Substitutions in a minibinder against Cx9C motif-containing protein 4

The target was Cx9C motif-containing protein 4: MSQKDPCQKQACEIQKCLQANNYVESKCAAVLQEMRKCCARYPKGRSICCSGFEREEREREKLKTTSDRIPPPPQ

The starting binder was: NPAAEGYTEAEILELYEITRKDARELLRKYRYIKRTGEPDPNDPDALSLKMVIILLYFALAQLMFLAEAMPDNKEVQELLRMVRKALA

Here is the predicted structure of the unmutated complex.
Amino acid sequence: MSQKDPCQKQACEIQKCLQANNYVESKCAAVLQEMRKCCARYPKGRSICCSGFEREEREREKLKTTSDRIPPPPQ
Amino acid sequence: NPAAEGYTEAEILELYEITRKDARELLRKYRYIKRTGEPDPNDPDALSLKMVIILLYFALAQLMFLAEAMPDNKEVQELLRMVRKALA
């Protein structure tokens, strides 16, 4: 729990949801979505709590690009 | 201590104990997945790699707060180093 993290409330809700649901991730989809909404409100890197979601989104975008045969951007 | 504003010493110590336990547990899960490629099938609280990484970032934010609230606590500094290394 960080005093200054703009998405700390949503991070706490995820931890509470996992604990209440025996760490079954699929039961916590709603609070995960609320965290993604909070993270979308701020520039990348502003919230440490959002860094895991930003990292996961980069990995998901790589899979979509590969699966959809969309070529990666030129270097 | 500006980082601890609004918290009693007892509340800081309680947050420290919870954060320490959680961070060490997440690091164990992370190392298992990195070594084996999958969550521990015998762990009743097993989490996907994605979720372990998300939760490690939550722990990082809390450890950064605790480092300011408890500047002389060597275990907080050690946990910060370990979590940063894992997430690097």
């Amino acid at each position: 729990m960080s005093q200054k993290d703009p998405c700390q409330k949503q991070a706490c809700e995820i931890q509470k949801c996992l604990q209440a649901n025996n760490y079954v991730e699929s039961k916590c989809a709603a609070v995960l979505q609320e965290m993604r909404k909070c993270c979308a409100r701020y520039p990348k890197g502003r919230s440490i709590c959002c860094s895991g979601f930003e990292r996961e989104e980069r990995e998901r975008e790589k899979l979509k690009t590969t699966s959809d045969r969309i070529p990666p951007p030129p270097q | 201590n500006p980082a601890a504003e609004g918290y009693t010493e007892a509340e800081i110590l309680e947050l420290y104990e919870i954060t320490r336990k959680d961070a060490r547990e997440l690091l164990r899960k992370y190392r298992y997945i990195k070594r084996t490629g999958e969550p521990d099938p015998n762990d009743p609280d097993a989490l996907s790699l994605k979720m372990v990484i998300i939760l490690l970032y939550f722990a990082l934010a809390q450890l950064m707060f605790l480092a300011e609230a408890m500047p002389d606590n060597k275990e907080v500094q050690e946990l910060l180093r370990m979590v940063r290394k894992a997430l690097a």

Every structure and binding effect here was computed rather than measured.

1. The starting binder served as the first template, the design to beat. This candidate changed leucine 60 to lysine and leucine 87 to phenylalanine. Leu60 had rested on target Ile48, and Leu87 had made a backbone hydrogen bond to target Arg55. With these substitutions, predicted binding went down, and the template stayed. Both contacts faded and the binder shifted, so either substitution could have been responsible.

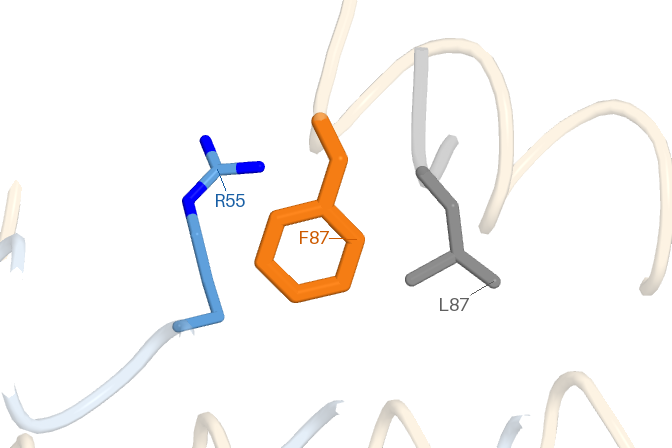
Leucine 87 to phenylalanine beside target Arg55, with the old side chain gray, the new one orange and the target blue. Here and below, any dashes link polar atoms that lie close in one sampled model; the text counts only contacts that most of the models share.

2. Next came glutamate 25 to histidine and leucine 55 to tryptophan. Binder Glu25 had no steady partner, while Leu55 lay against target Leu18. The candidate was flagged as probably tighter in the model and became the template. In a shifted pose, His25 met target Tyr23, and Trp55 spread over target Ile14, Leu18, Glu25 and Leu32. The larger ring may have covered this mostly hydrophobic patch better, although the pair was tested together.

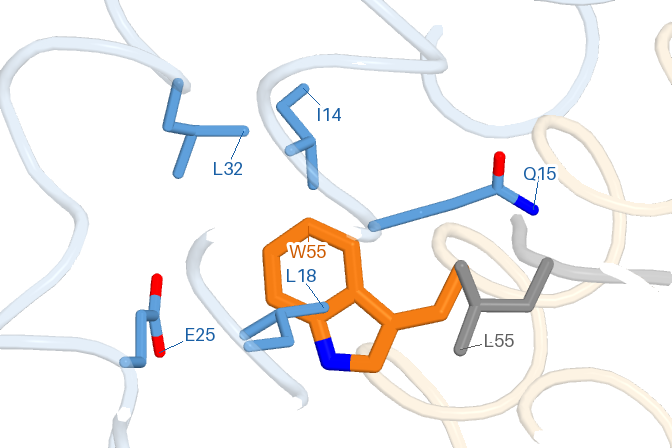
Leucine 55 to tryptophan among target Ile14, Leu18, Glu25 and Leu32.

3. Leucine 15 to alanine and histidine 25 to glutamate altered residues touching target Cys12 and Tyr23, respectively. The predicted effect was neutral, and neither was kept. Ala15 lost its contact, but the new glutamate still reached target Tyr23. A salt bridge from binder Glu14 to target Lys16 appeared, perhaps helping to compensate.

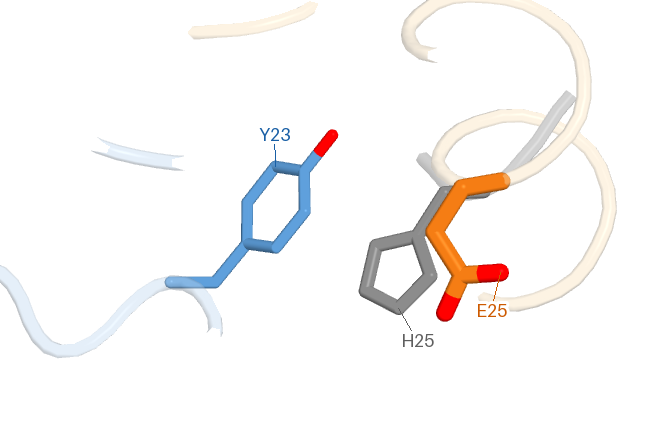
Histidine 25 to glutamate beside target Tyr23.

4. Leucine 47 to tryptophan came with glutamine 62 to tryptophan. Leu47 had grazed target Tyr23, and Gln62 had hydrogen-bonded to target Gln8 and Gln15. When the pair was modeled, the complex was destabilized, so the template stood. Trp47 reached target Leu18, Tyr23 and Glu25, and Trp62 met target Gln8, Ala11 and Cys12. However, target Gln15 lost its bonds to binder positions 22 and 62, which may have outweighed the added packing.

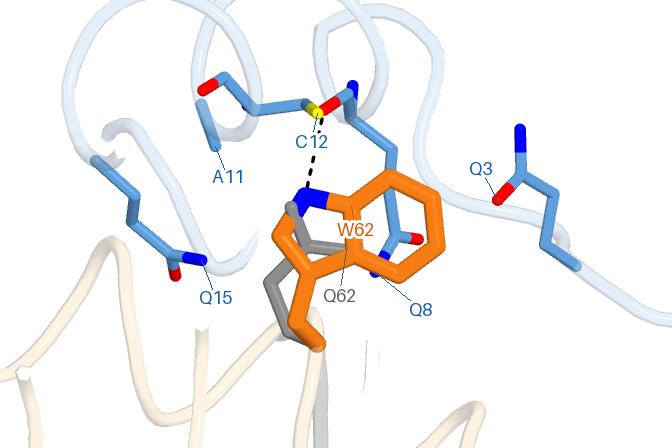
Glutamine 62 to tryptophan near target Gln8, Ala11, Cys12 and Gln15.

5. Asparagine 1 to serine changed a terminal residue with no steady target contact. By prediction, it likely favored complex formation, and it entered the template. Ser1 found no partner either, and the contacts did not explain the gain.

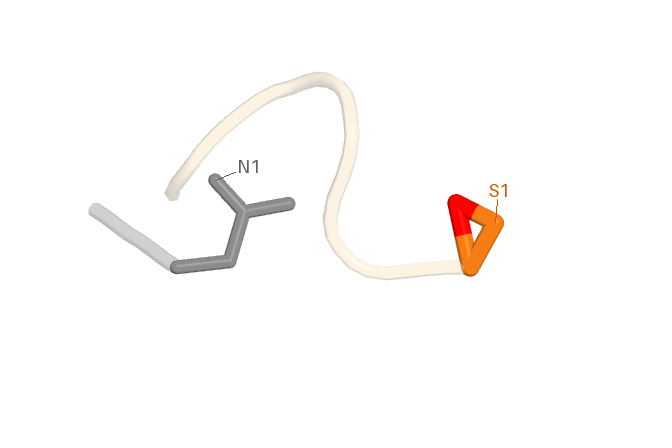
Asparagine 1 to serine, with the old binder laid onto the new pose and no target residue close enough to draw.

6. Aspartate 22 to tyrosine replaced a first-helix residue that hydrogen-bonded to target Gln15 and Tyr23. Predicted affinity worsened sharply, and Asp22 stayed. The ring lay against target Gln15, Leu18 and Tyr23 but made neither bond, suggesting that bulk was a poor exchange for a short polar side chain.

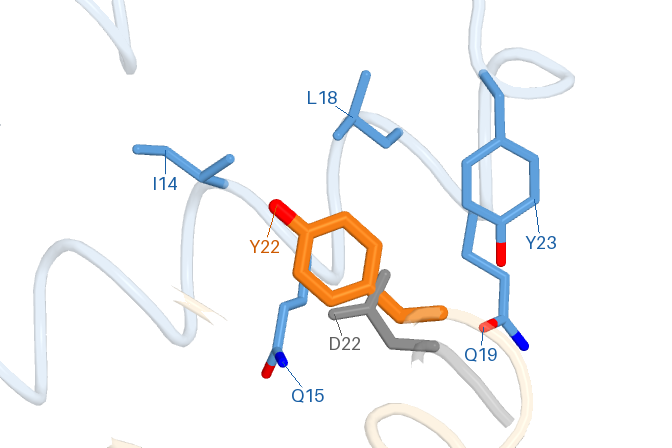
Aspartate 22 to tyrosine near target Gln15, Leu18 and Tyr23.

7. Aspartate 45 to glycine was paired with tryptophan 55 to tyrosine. Asp45 had brushed target Val24, while Trp55 covered target Ile14, Leu18, Glu25 and Leu32. With both made, predicted binding went up, and this became the template. Gly45 only skimmed the target, while Tyr55 kept the hydrophobic contacts and hydrogen-bonded to target Glu25. That bond could have helped, as could removing a negative charge from the binder loop.

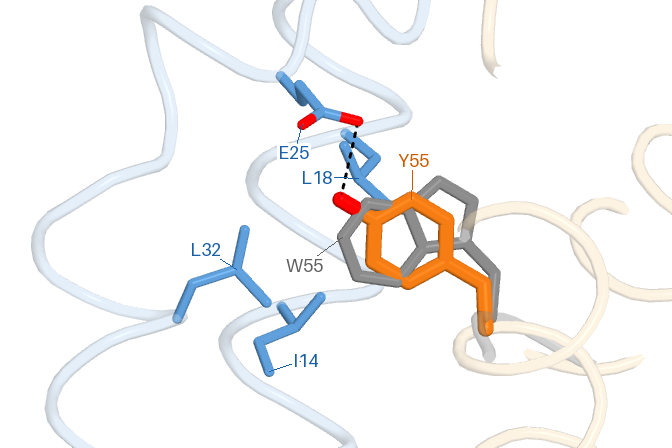
Tryptophan 55 to tyrosine among target Ile14, Leu18, Glu25 and Leu32.

8. Methionine 51 to tyrosine accompanied tyrosine 57 to threonine. Met51 had touched target Glu25, and Tyr57 had lain across target Ser51, Gly52 and Arg55, hydrogen-bonding to the arginine. The prediction flagged this candidate as probably looser, and it was dropped. Tyr51 kept its partner. Thr57 bonded to the target backbone at Cys49 and Gly52 but no longer reached Ser51 or Arg55, a plausible cost of shortening it.

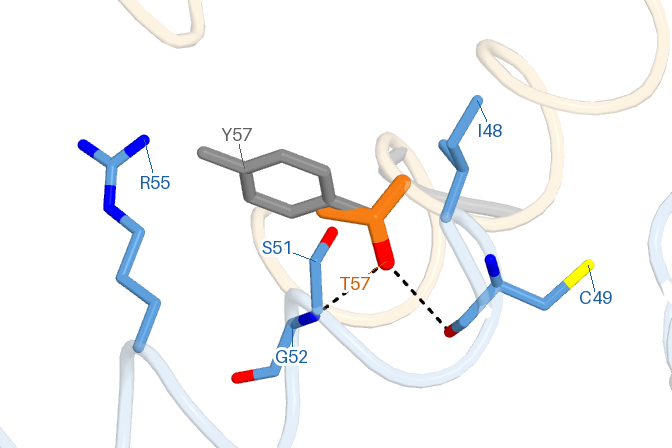
Tyrosine 57 to threonine near target Cys49, Ser51, Gly52 and Arg55.

9. Aspartate 22 to serine and tyrosine 57 to methionine replaced the residue bonded to target Gln15 and Tyr23 and the one bonded to target Arg55. The computed verdict was unfavorable, leaving the template unchanged. Ser22 made only glancing contacts, and Met57 held only target Ser51. Lost hydrogen bonds at either site could have accounted for this.

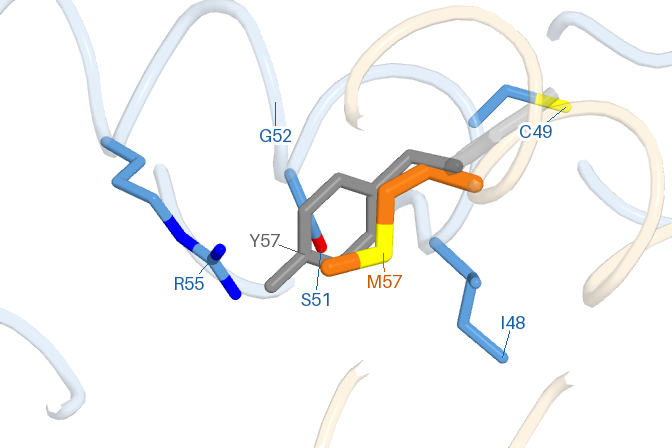
Tyrosine 57 to methionine near target Ser51, Gly52 and Arg55.

10. Leucine 60 to glutamate and methionine 64 to glutamate changed two residues resting on target Ile48, with Met64 also touching target Met1. The modeled complex was about as stable as before, and neither was adopted. Both glutamates still met target Ile48, so this edge probably had enough exposure to water to tolerate charge.

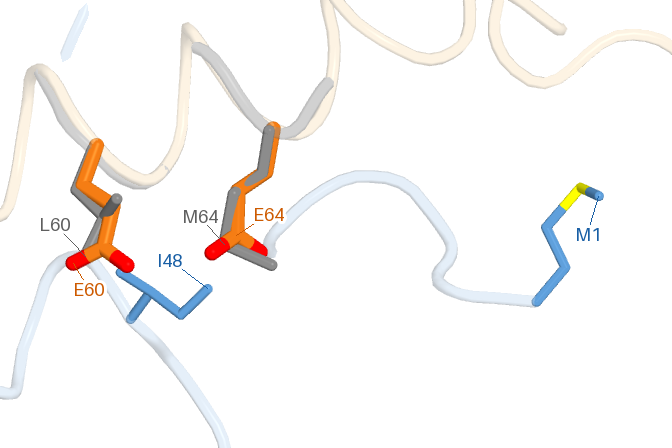
Leucine 60 and methionine 64 to glutamate beside target Met1 and Ile48.

11. Glutamate 5 to lysine came with phenylalanine 58 to tyrosine. Glu5 had grazed target Lys4, whereas Phe58 sat among target Ala11, Ile14, Met35, Cys49 and Phe53. The pair likely left predicted complex formation unaffected and was not kept. Lys5 had no steady contact, and Tyr58 retained every partner but target Phe53, apparently preserving enough aromatic packing.

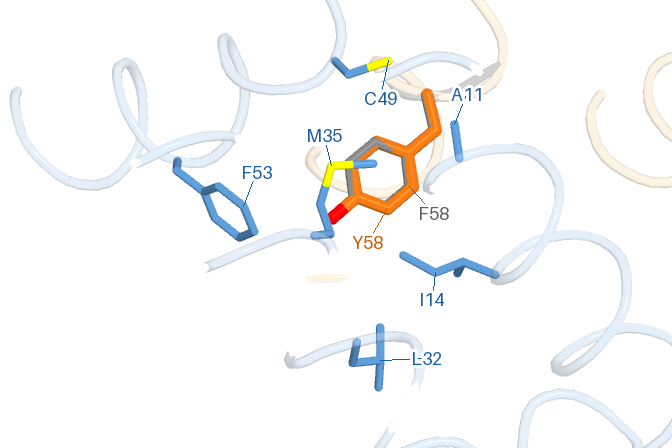
Phenylalanine 58 to tyrosine among target Ala11, Ile14, Met35, Cys49 and Phe53.

12. Aspartate 22 to threonine and tyrosine 57 to phenylalanine revisited the residues bonded to target Gln15, Tyr23 and Arg55. Predicted affinity was maintained, as was the template. Thr22 touched target Gln15 and bonded to target Gln19, while Phe57 still covered target Ser51 and Gly52. The arginine bond thus seemed dispensable, at least with a ring at 57 and a hydrogen bond from 22.

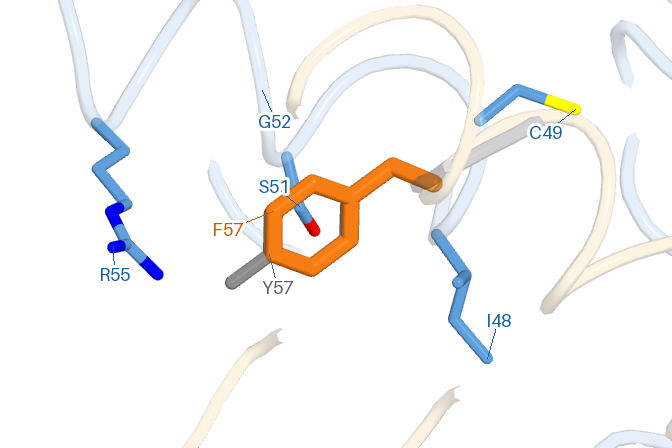
Tyrosine 57 to phenylalanine near target Ser51, Gly52 and Arg55.

13. Histidine 25 to methionine changed a residue leaning on target Tyr23. With this substitution, predicted binding stayed put, and His25 remained. Methionine made the same contact, which evidently did not require a histidine ring.

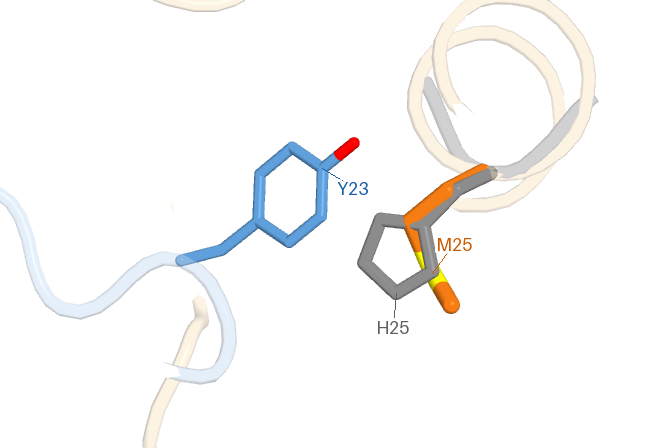
Histidine 25 to methionine beside target Tyr23.

14. Lysine 50 to tyrosine and phenylalanine 65 to lysine altered second-helix residues touching target Glu56 and Gln8, respectively. The candidate was flagged as probably far looser in the model and was discarded. It could not be placed reliably on the target, so neither new contacts nor a cause could be assigned.

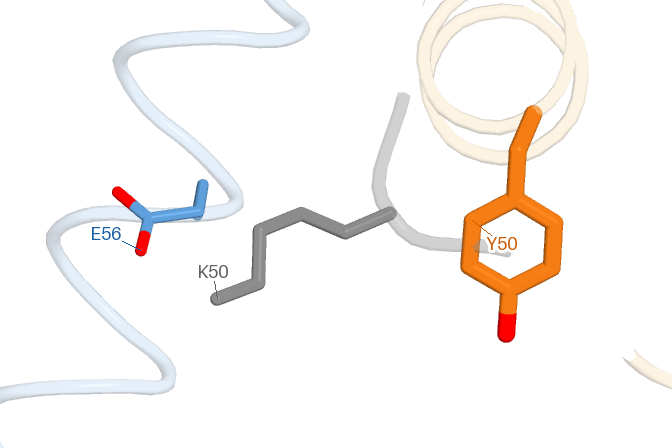
Lysine 50 to tyrosine near target Glu56, with the variant laid onto the earlier design's pose.

15. Tyrosine 55 to arginine replaced the ring that covered target Ile14, Leu18 and Leu32 and bonded to target Glu25. The predicted effect was strongly unfavorable, and Tyr55 stayed. Arg55 held only target Leu18, forming no salt bridge with the nearby glutamate. A charged, flexible chain probably suited this hydrophobic patch poorly.

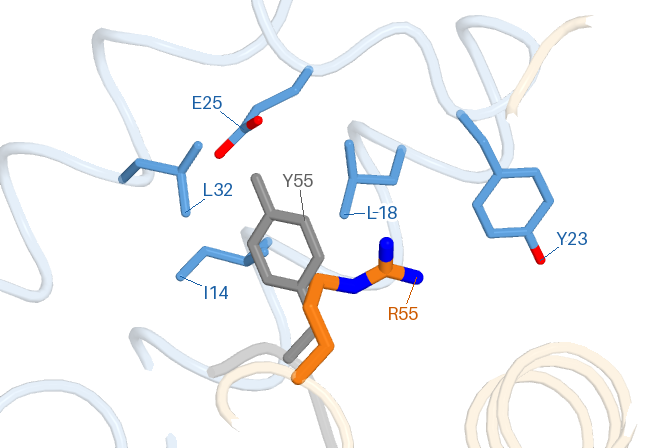
Tyrosine 55 to arginine among target Ile14, Leu18, Glu25 and Leu32.

16. Leucine 15 to valine joined glycine 45 to tyrosine. Leu15 had touched target Cys12, and Gly45 had skimmed the target loop from Asn22 to Val24. When they were modeled, stability was essentially unaffected, and the template stood. Val15 lost its contact while Tyr45 settled on target Asn22 and Val24, so the effects may have been small or offsetting.

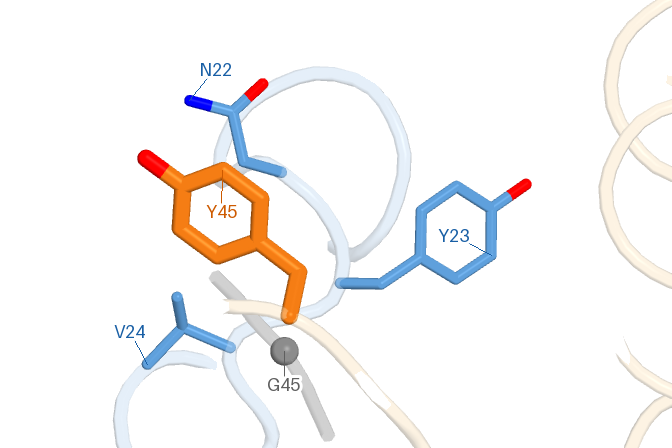
Glycine 45 to tyrosine beside target Asn22, Tyr23 and Val24.

17. Aspartate 22 to histidine came with leucine 47 to lysine. Asp22 had bonded to target Gln15 and Tyr23, and Leu47 had rested on target Glu25. By prediction, the pair likely disfavored complex formation, and it was dropped. Both new residues bonded to target Tyr23, and Lys47 formed a salt bridge with target Glu25. But His22 lacked the bond to target Gln15, and binder Leu26 and Lys29 lost target Tyr23, which may have cost more.

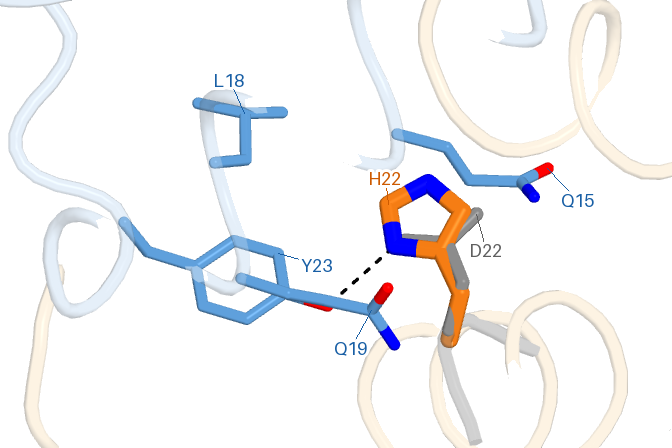
Aspartate 22 to histidine near target Gln15, Leu18, Gln19 and Tyr23.

18. Histidine 25 to glutamate, at the contact with target Tyr23, was now tried alone. Predicted affinity held steady, and the template was retained. Glutamate kept that contact. Since it was the starting residue, the gain in candidate 2 had probably come mainly from position 55.

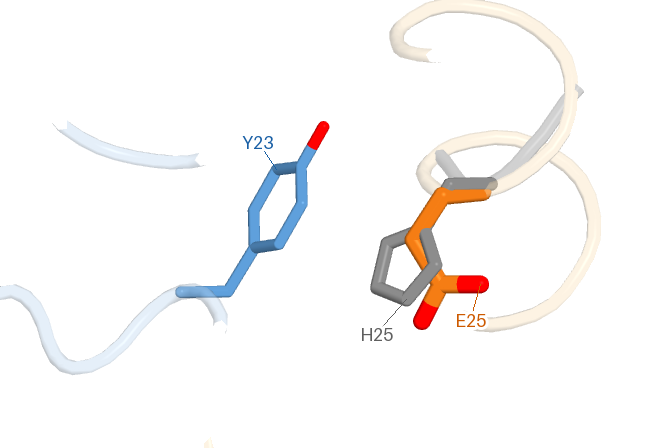
Histidine 25 to glutamate next to target Tyr23.

19. Leucine 26 to arginine accompanied alanine 59 to isoleucine. Leu26 had lain against target Tyr23, and Ala59 had brushed target Gln15. With both made, predicted binding went down, and neither was kept. Arg26 formed a salt bridge with target Glu25, while Ile59 had no steady partner. Target Tyr23 lost its packing at binder position 26 and its bond to Asp22, possibly outweighing the new bridge.

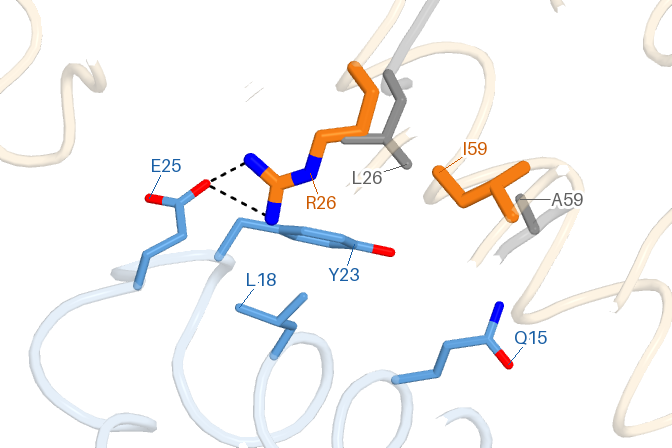
Leucine 26 to arginine and alanine 59 to isoleucine near target Gln15, Leu18, Tyr23 and Glu25.

The best design was candidate 7, which ranked far above the start and had a confidently predicted interface. It carried Ser1, His25, Gly45 and Tyr55: SPAAEGYTEAEILELYEITRKDARHLLRKYRYIKRTGEPDPNDPGALSLKMVIIYLYFALAQLMFLAEAMPDNKEVQELLRMVRKALA

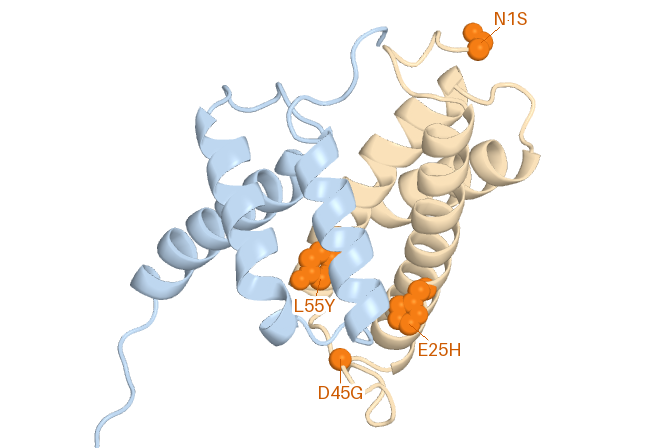
The final complex, with the target pale blue, the binder pale orange and side chains that differ from the start as orange spheres.

For this target, the predictions favored aromatic rings along the binder's second helix. Position 55 did best in designs with tyrosine or tryptophan over target Ile14, Leu18 and Leu32. Phenylalanine or tyrosine served at 58, against target Ala11, Ile14 and Met35, and at 57, over target Ser51 and Gly52. Beside that core, they favored hydrogen bonds around target Gln15, from Gln62 and a compact polar residue such as Asp22. Binder positions 15, 25, 45 and 64 appeared tolerant.

The predictions argued most clearly against arginine at binder position 55 and tyrosine at 22. Paired substitutions also cautioned against removing the ring at 57, combining Tyr50 with Lys65, or gaining a salt bridge to target Glu25 at the expense of contacts around target Gln15 and Tyr23.